The target was a helix-turn-helix transcriptional regulator from Enterobacteriaceae.

Target sequence: MNNKKETCYIKAHIERHDITVHVWISASLTEAECSVLELLLKGYNITQISKSRFRSIKTVSFQKYKIYKKLGIHNDITFWVDISLSPYVRIKFSGKDSTFKKCILPCPNYISMQ

Starting minibinder sequence: SRYKRALSLGIELYSRIVEEHGEEYSNMSIEERQEFVKDFLKETGLFEKFKEAYELDDDEEVFTNAFLLLMAVSFAIEKILENQ

This is the structural model for those sequences.
């Protein structure tokens, strides 16, 4: 693996949290994979990505699989945890975060069982 | 593994903040939350556990990564609740 500092930079605004995320990726993602990842960061599902990029669901699903494999992402539920702990990704948040309005959430057992 | 240890600490951090300071924390700006978490990590002794788990020498990198993980855990829990 070449010692690359980064191959992809994404700045995305996440509407439902009203925050901006900055992502620097050192893994070898293609341009298409970077574009798909941007939409995944915004919370788009495969159907929405397929429509936005004018590609088949099968194509998008395969691109998502390759991104997940390259970045060490296990599944959709752990997406943010896995990407935040990935050695190939640096992340920075800015802006407001409205998610913590309901911070009374029990559920660590599901995540820790993986 | 390093992944499992970091995740376990992130869940503990989330759970303790929610249990001990949930309403107060929910009303903070992201900047206020960052400062709160720095103080909380030092006060509870969790900072040293995160430092060991991340294998980092720079205290600011430890704080940055711990806060990032807290955000990530909160998003994961939100996703779980959406599926209910």
């Amino acid at each position: 693996m070449n010692n690359k500092k980064e191959t992809c930079y994404i700045k995305a605004h996440i509407e439902r949290h009203d925050i901006t995320v900055h992502v620097w990726i050192s893994a070898s993602l293609t341009e298409a994979e970077c574009s798909v990842l941007e939409l995944l960061l915004k919370g788009y599902n495969i159907t929405q990505i397929s429509k936005s990029r004018f590609r088949s669901i099968k194509t998008v699903s395969f691109q998502k699989y390759k991104i997940y494999k390259k970045l060490g992402i296990h599944n959709d539920i752990t997406f943010w945890v896995d990407i935040s702990l990935s050695p190939y990704v640096r992340i920075k948040f800015s802006g407001k975060d409205s998610t913590f309005k309901k911070c009374i959430l029990p559920c660590p057992n599901y995540i820790s069982m993986q | 593994s390093r992944y499992k240890r970091a995740l376990s600490l992130g869940i503990e951090l989330y759970s303790r903040i929610v249990e001990e300071h949930g309403e107060e924390y929910s009303n903070m700006s992201i900047e206020e939350r960052q400062e709160f978490v720095k103080d909380f990590l030092k006060e509870t002794g969790l900072f040293e556990k995160f430092k060991e788990a991340y294998e980092l020498d720079d205290d600011e990198e430890v704080f940055t990564n711990a806060f990032l993980l807290l955000m990530a855990v909160s998003f994961a829990i939100e996703k779980i609740l959406e599926n209910q």

All structures and effects on binding were computed predictions, not measurements.

## Round 1: S26D and I80K

Binder Ser26, in helix 2, grazed target Phe100 and Lys101, while binder Ile80, in helix 5, rested against target Ile77. The computed verdict on S26D with I80K was destabilizing for binding, and the starting design remained the running best.

The binder shifted, its Asp26 met target Ile104, and its Tyr14 left target Leu105. Binder Lys80 found no lasting partner. Trading a hydrophobic contact for a charged side chain may explain the loss, although neither substitution was tested alone.

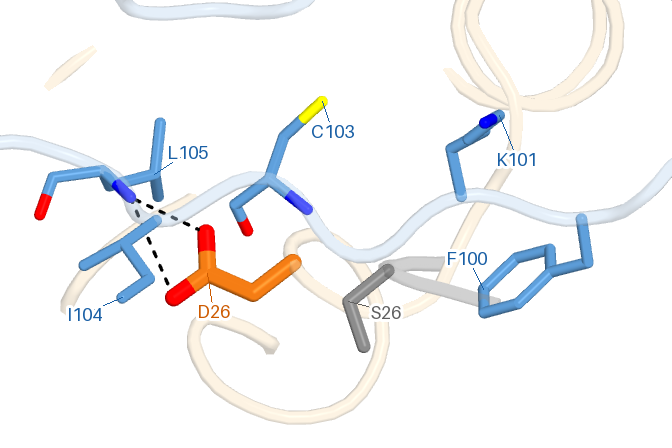
S26D near target Phe100, Lys101 and Ile104, with the old side chain gray, the new one orange and target residues blue. Each close-up shows one of several predicted models, with close polar atoms joined by dashes; some don't hold up in repeat predictions, and the text doesn't count them.

## Round 2: L7V and M71T

Binder Leu7, in helix 1, contacted target Val81, and binder Met71, in helix 5, lay against target Phe93. The L7V/M71T variant showed better predicted binding and became the running best.

In a shifted pose, binder Thr71 retained target Phe93, while binder Val7 only brushed target Val81 and Leu85. Binder Arg33 and Lys79 lost target Phe100 and Ile77, respectively. These contacts did not explain the gain.

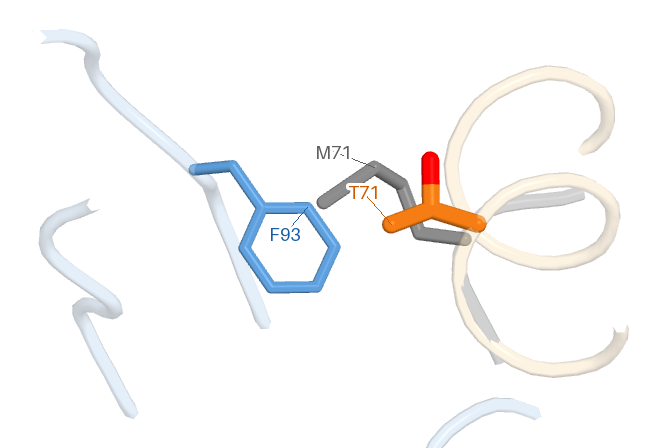
M71T beside target Phe93.

## Round 3: I30V and A72S

Binder Ile30, in helix 3, touched target Gly95, and binder Ala72, in helix 5, sat against target Trp80 and Val81. Against the running best, I30V with A72S was predicted to give a poorer binder and was dropped.

Binder Val30 reached target Ile19, Phe93, Ser94 and Gly95, but binder Phe75 lost target Ile19. Binder Ser72 kept both neighbours and hydrogen-bonded to the backbone of target Trp80. That bond may not have repaid the cost of taking a hydroxyl out of water.

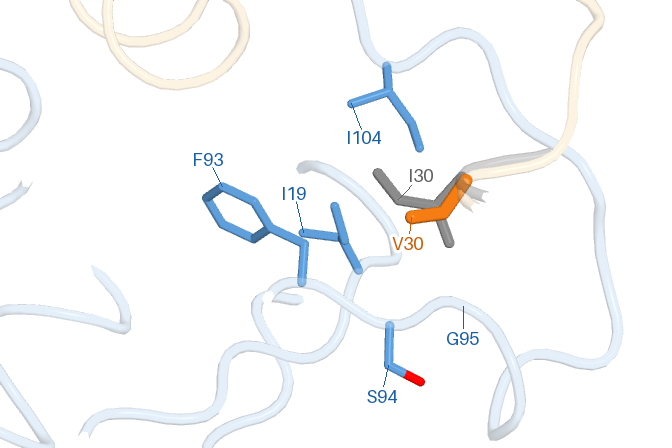
I30V among target Ile19, Phe93, Ser94 and Gly95.

## Round 4: T71I and E82K

Binder Thr71 contacted target Phe93, and binder Glu82, near the end of helix 5, formed a salt bridge with target Arg16. The prediction for T71I with E82K was strongly destabilizing for binding, and neither was kept.

The pose moved, with binder Ile71 still on target Phe93 but binder Phe75 parted from target Ile19. Binder Lys82 placed a positive charge beside target Arg16. Turning attraction into repulsion was the likeliest cause, although T71I could have contributed.

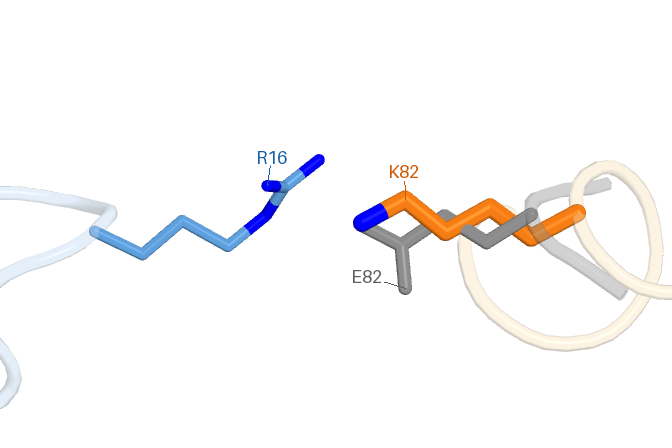
E82K beside target Arg16.

## Round 5: I30L and A72H

Binder Ile30 lay against target Gly95, and the methyl group of binder Ala72 met target Trp80 and Val81. The I30L/A72H variant showed far poorer predicted binding and was discarded.

The binder could not be placed reliably, so no new contacts could be assigned. A bulky, polar histidine ring plausibly did not fit the space that alanine had occupied.

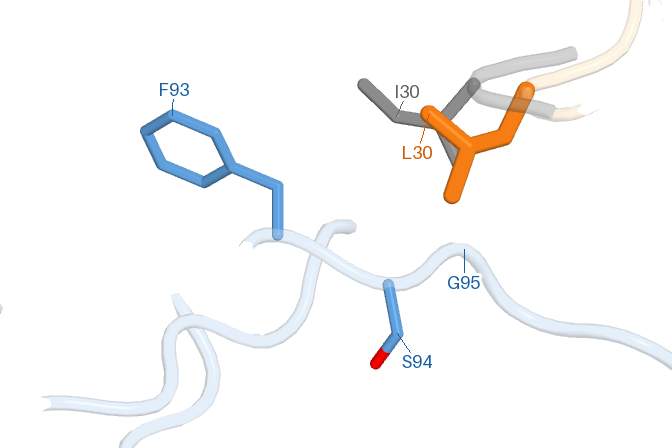
I30L, overlaid on the earlier pose, near target Phe93, Ser94 and Gly95.

## Round 6: E61T and F75L

In binder helix 5, Glu61 had no persistent target contact, whereas Phe75 nestled among target His17, Ile19, Trp80 and Phe93. E61T with F75L was predicted to give a poorer binder than the running best, which stood.

Binder Leu75 kept all of those partners but target Ile19. As the pose changed, binder Tyr14, Val18 and Tyr25 gained target Phe100, while binder Ala6, Ala72 and Glu78 lost packing against target Leu85, Val81 and Arg16, respectively. Leucine probably filled this largely aromatic pocket less well than a flat ring.

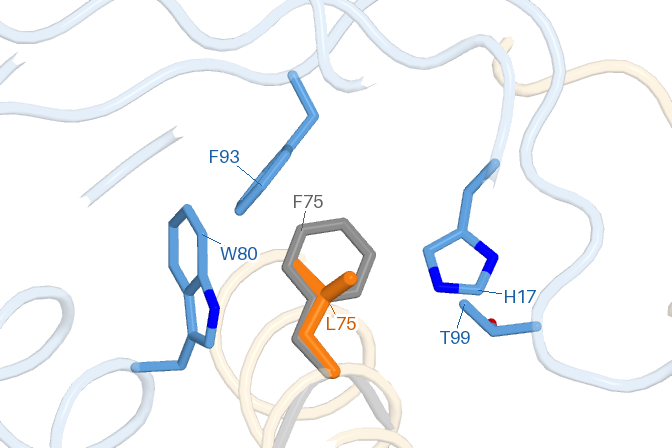
F75L among target His17, Trp80 and Phe93.

## Round 7: R2A and F75R

Binder Arg2, in helix 1, made no lasting contact, and binder Phe75 occupied the pocket around target Trp80 and Phe93. The computed verdict on R2A with F75R was severely destabilizing for binding, and the pair was dropped.

No dependable model of the complex emerged. Arginine's charge would be costly to bury among mostly nonpolar side chains, making F75R the more likely cause.

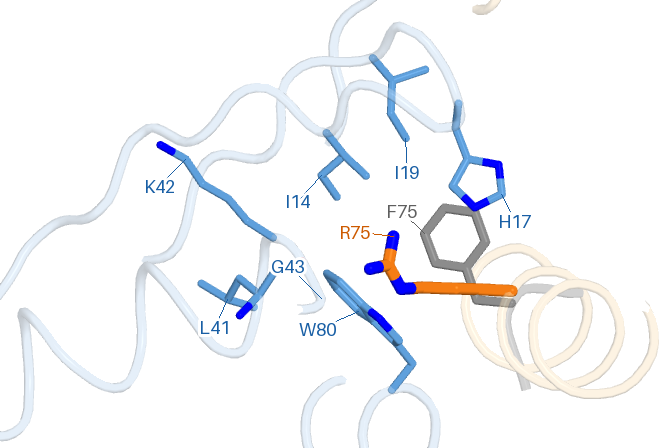
F75R, overlaid on the earlier pose, near target Ile14, His17, Ile19 and Trp80.

## Round 8: A6L and T64D

Binder Ala6, in helix 1, touched target Leu85, while binder Thr64, in helix 5, had no regular partner. The A6L/T64D variant showed better predicted binding, and both substitutions joined the running best.

Binder Leu6 only grazed target Leu85, and binder Asp64 formed no stable contact, so the interface offered no clear reason for the improvement.

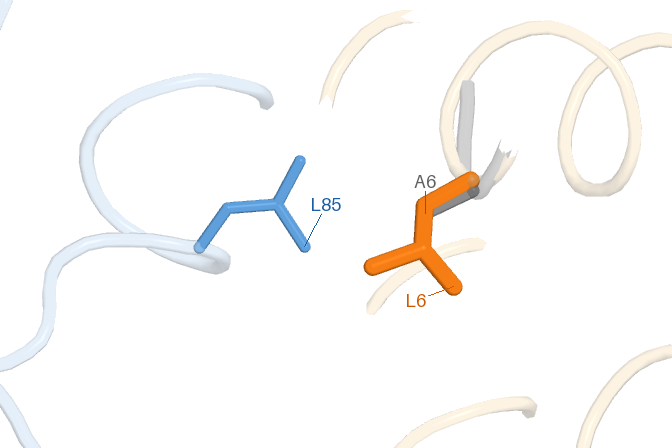
A6L beside target Leu85.

## Round 9: I11E and F75Y

Binder Ile11, in helix 1, lacked a consistent contact, and binder Phe75 touched target His17, Ile19, Trp80 and Phe93. Against the running best, I11E with F75Y was predicted to leave binding about the same and was not adopted.

In a shifted pose, binder Glu11 hydrogen-bonded to the backbone of target Asn109, Tyr110 and Ile111. Binder Tyr75 contacted target His17, Trp80, Phe93 and Thr99 and hydrogen-bonded to target Asp97. Its ring apparently preserved the pocket packing, while the added bonds brought no evident net benefit.

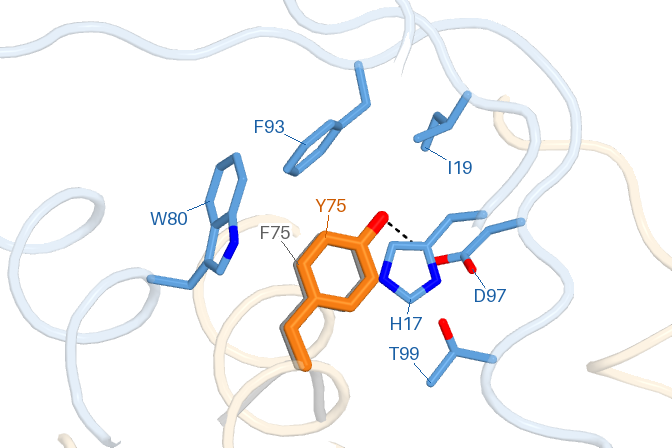
F75Y among target His17, Trp80, Phe93, Asp97 and Thr99.

## Round 10: G22M and L68V

Binder Gly22, in helix 2, had no lasting partner, and binder Leu68, in helix 5, lay against target Ser84, Ile91 and Phe93. The prediction for G22M with L68V was stabilizing for binding, and both were carried forward.

Binder Val68 kept target Ile91 and Phe93, binder Met22 gained no regular contact, and binder Phe75 lost target Ile19 as the pose moved. The shorter valine may have let helix 5 settle more favorably, but the contacts did not establish a cause.

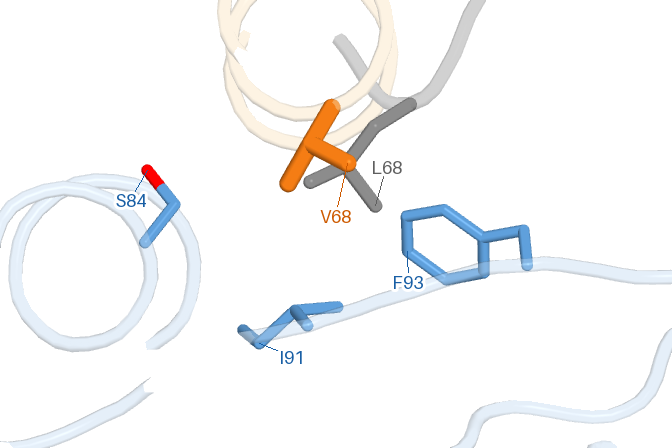
L68V near target Ser84, Ile91 and Phe93.

## Round 11: I30L and L69Q

Binder Ile30 now rested on target Phe93 and Ser94, and binder Leu69, in helix 5, on target Leu85. The I30L/L69Q variant showed poorer predicted binding and was set aside.

Both new side chains kept those partners, and binder Leu30 added target Gly95. The pose shifted, however, breaking the hydrogen bond from binder Glu31 to the backbone of target Gly95 and separating binder Ala72 from target Val81. A polar amide was probably a poor match for target Leu85.

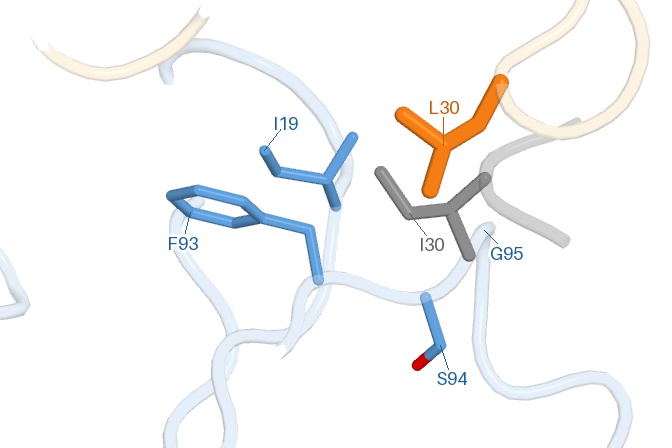
I30L among target Ile19, Phe93, Ser94 and Gly95.

## Round 12: A72M and E78S

Binder Ala72 contacted target Trp80 and Val81. Further along helix 5, binder Glu78 formed a salt bridge with target Arg16 and a hydrogen bond with target His17. Against the running best, A72M with E78S was predicted to give a poorer binder and was not kept.

Binder Met72 spread across target Trp80, Ser84, Ile91 and Phe93, and binder Ser78 hydrogen-bonded to target Arg16. Despite added packing elsewhere, the lost charge pair, the extra bulk at binder position 72, or both may have been costly.

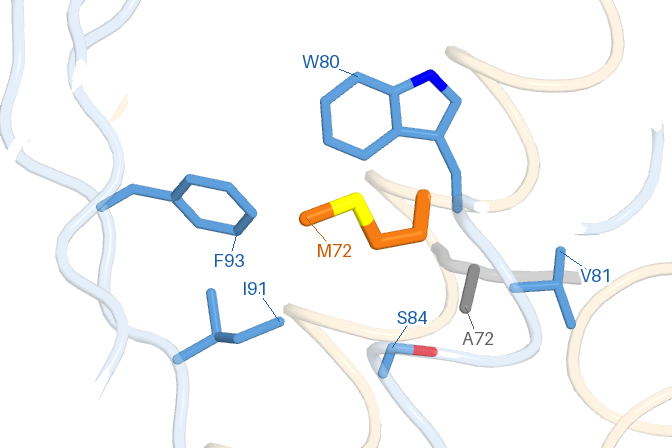
A72M among target Trp80, Val81, Ser84, Ile91 and Phe93.

## Round 13: M22Q and L81H

Binder Met22 had no stable contact, and binder Leu81, late in helix 5, skimmed target Ile111 and Ser112. The computed verdict on M22Q with L81H was roughly neutral for binding, so the running best stood.

Binder Gln22 hydrogen-bonded to the backbone of target Leu105. Binder His81 and Gln84 met target Tyr110, and binder Ile11 and Ile77 reached target Ile111. Contacts with this C-terminal stretch of the target seemed to add little.

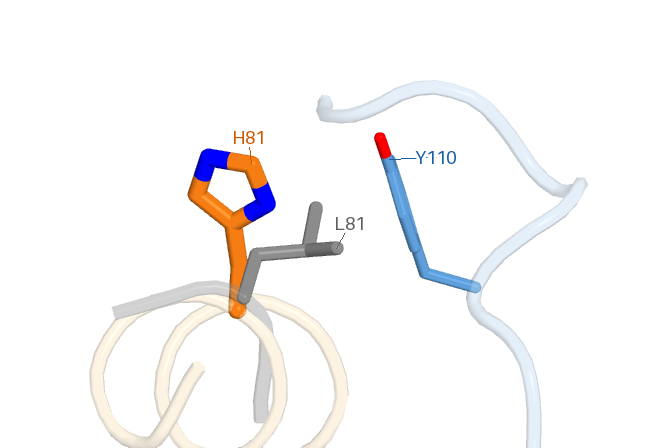
L81H beside target Tyr110.

## Round 14: I30L and L81N

Binder Ile30 sat on target Phe93 and Ser94, while binder Leu81 lightly touched target Ile111 and Ser112. The I30L/L81N variant showed essentially unchanged predicted binding and was not retained.

In an altered pose, binder Leu30 kept both partners, and binder Asn81 brushed target Leu105 and Pro106. Binder Glu31 lost its hydrogen bond, perhaps offset by new packing elsewhere. Leucine thus appeared tolerable at binder position 30, which pointed toward A72H and L69Q as the liabilities in rounds 5 and 11.

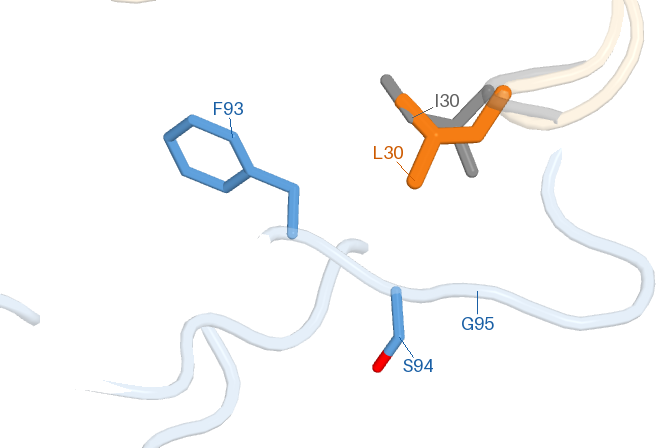
I30L near target Phe93, Ser94 and Gly95.

## Round 15: F75Y and E82D

Binder Phe75 lay among target His17, Trp80 and Phe93, and binder Glu82 paired with target Arg16. F75Y with E82D was predicted to bind about as well as the running best, which stayed in place.

Although the pose moved, binder Tyr75 kept the same neighbours and binder Asp82 kept the salt bridge. An aromatic ring and a negative charge seemed to matter more than the exact residues supplying them.

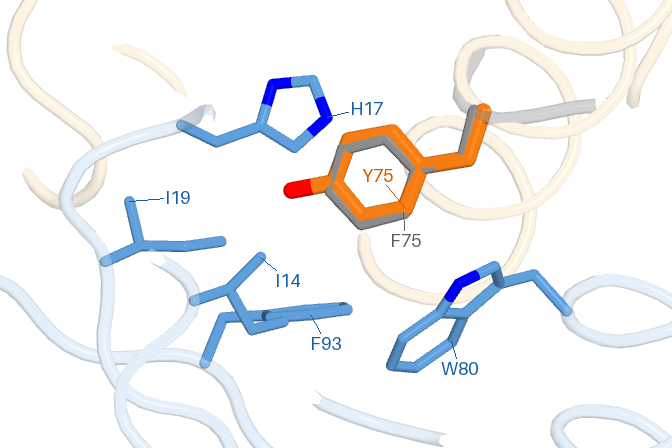
F75Y among target His17, Trp80 and Phe93.

## Round 16: S26L and F75T

Binder Ser26 just reached target Cys107, and binder Phe75 contacted target His17, Trp80 and Phe93. The prediction for S26L with F75T was strongly destabilizing for binding, and both were discarded.

The binder moved, bringing its Leu26 onto target Met113, while its Thr75 only grazed target Trp80, Pro106 and Cys107. Binder Glu78 lost its hydrogen bond to target His17, and binder Glu82 its salt bridge to target Arg16. Threonine was probably too small to anchor the helix and hold these polar contacts in place.

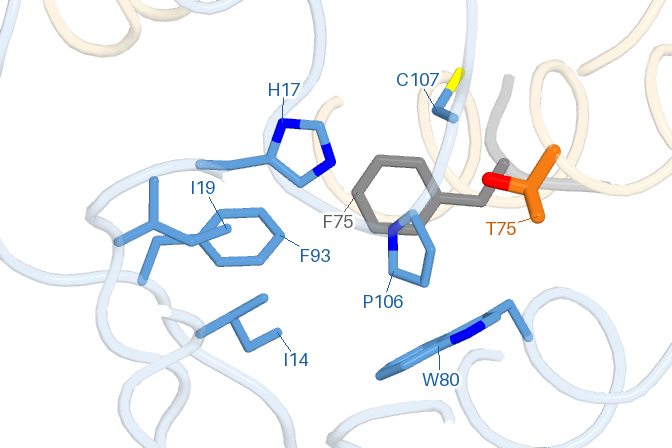
F75T with target His17, Trp80, Phe93, Pro106 and Cys107.

## Round 17: V7F and L81Y

Binder Val7 made glancing contact with target Val81 and Leu85, as binder Leu81 did with target Ile111 and Ser112. The V7F/L81Y variant showed about the same predicted binding and was not adopted.

Binder Phe7 lay against target Thr78 and Val81. Binder Tyr81 met target Pro106 and Tyr110 and hydrogen-bonded to the backbone of target Cys107. These additions may have been too peripheral to matter.

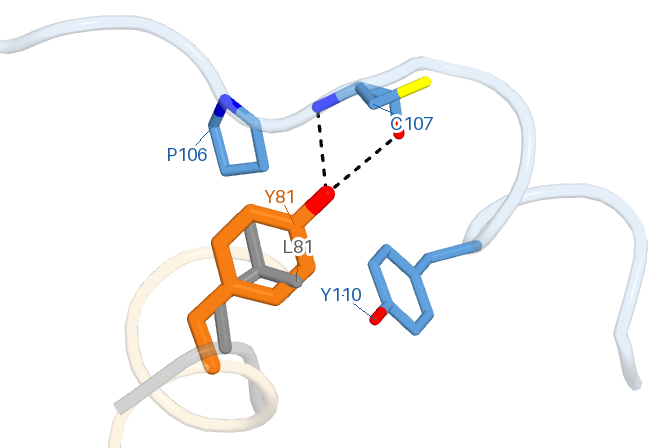
L81Y near target Pro106, Cys107 and Tyr110.

## The overall best design

The best design came from round 10 and carried A6L, L7V, G22M, T64D, L68V and M71T. It had a confidently modelled interface and was predicted to bind far better than the start. Its substitutions arrived in pairs, so none could be credited alone.

Final sequence: SRYKRLVSLGIELYSRIVEEHMEEYSNMSIEERQEFVKDFLKETGLFEKFKEAYELDDDEEVFDNAFVLLTAVSFAIEKILENQ

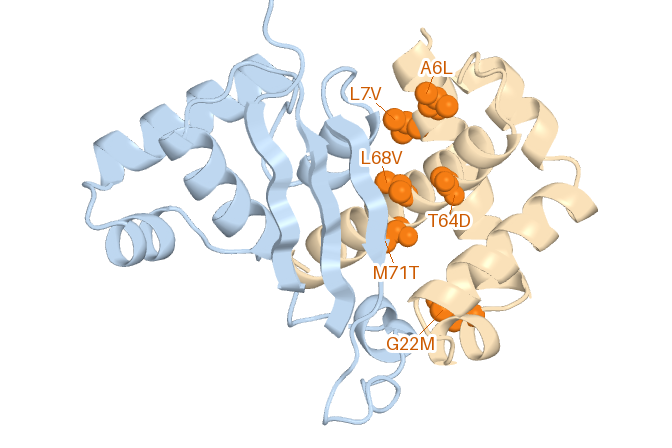
The final complex, with the target pale blue, the binder pale orange and side chains that differ from the start as orange spheres.

## What the predictions favored

Binder helix 5 carried most of the interface. The predictions favored phenylalanine or tyrosine at binder position 75, against target His17, Trp80 and Phe93, and a small alanine at binder position 72, against target Trp80 and Val81. They also favored acidic side chains facing target Arg16, with glutamate at binder position 78 and either glutamate or aspartate at 82.

Around this core, the compact binder Val68 and Thr71 covered target Phe93, together with isoleucine or leucine at binder position 30. Hydrophobic binder Leu6 and Leu69 met target Leu85, and binder Ile80 met target Ile77. Binder Tyr3 and Glu31 supplied hydrogen bonds to target Asp82 and the backbone of target Gly95, respectively.

As far as paired substitutions could show, the predictions argued against a nonaromatic residue at binder position 75, a larger or polar one at 72, loss or reversal of charge at 78 and 82, and polar or charged replacements at 69 and 80. Extra contacts with the target's C-terminal stretch brought no predicted gain, and the favored designs preserved both the aromatic anchor and the charge pairing with target Arg16.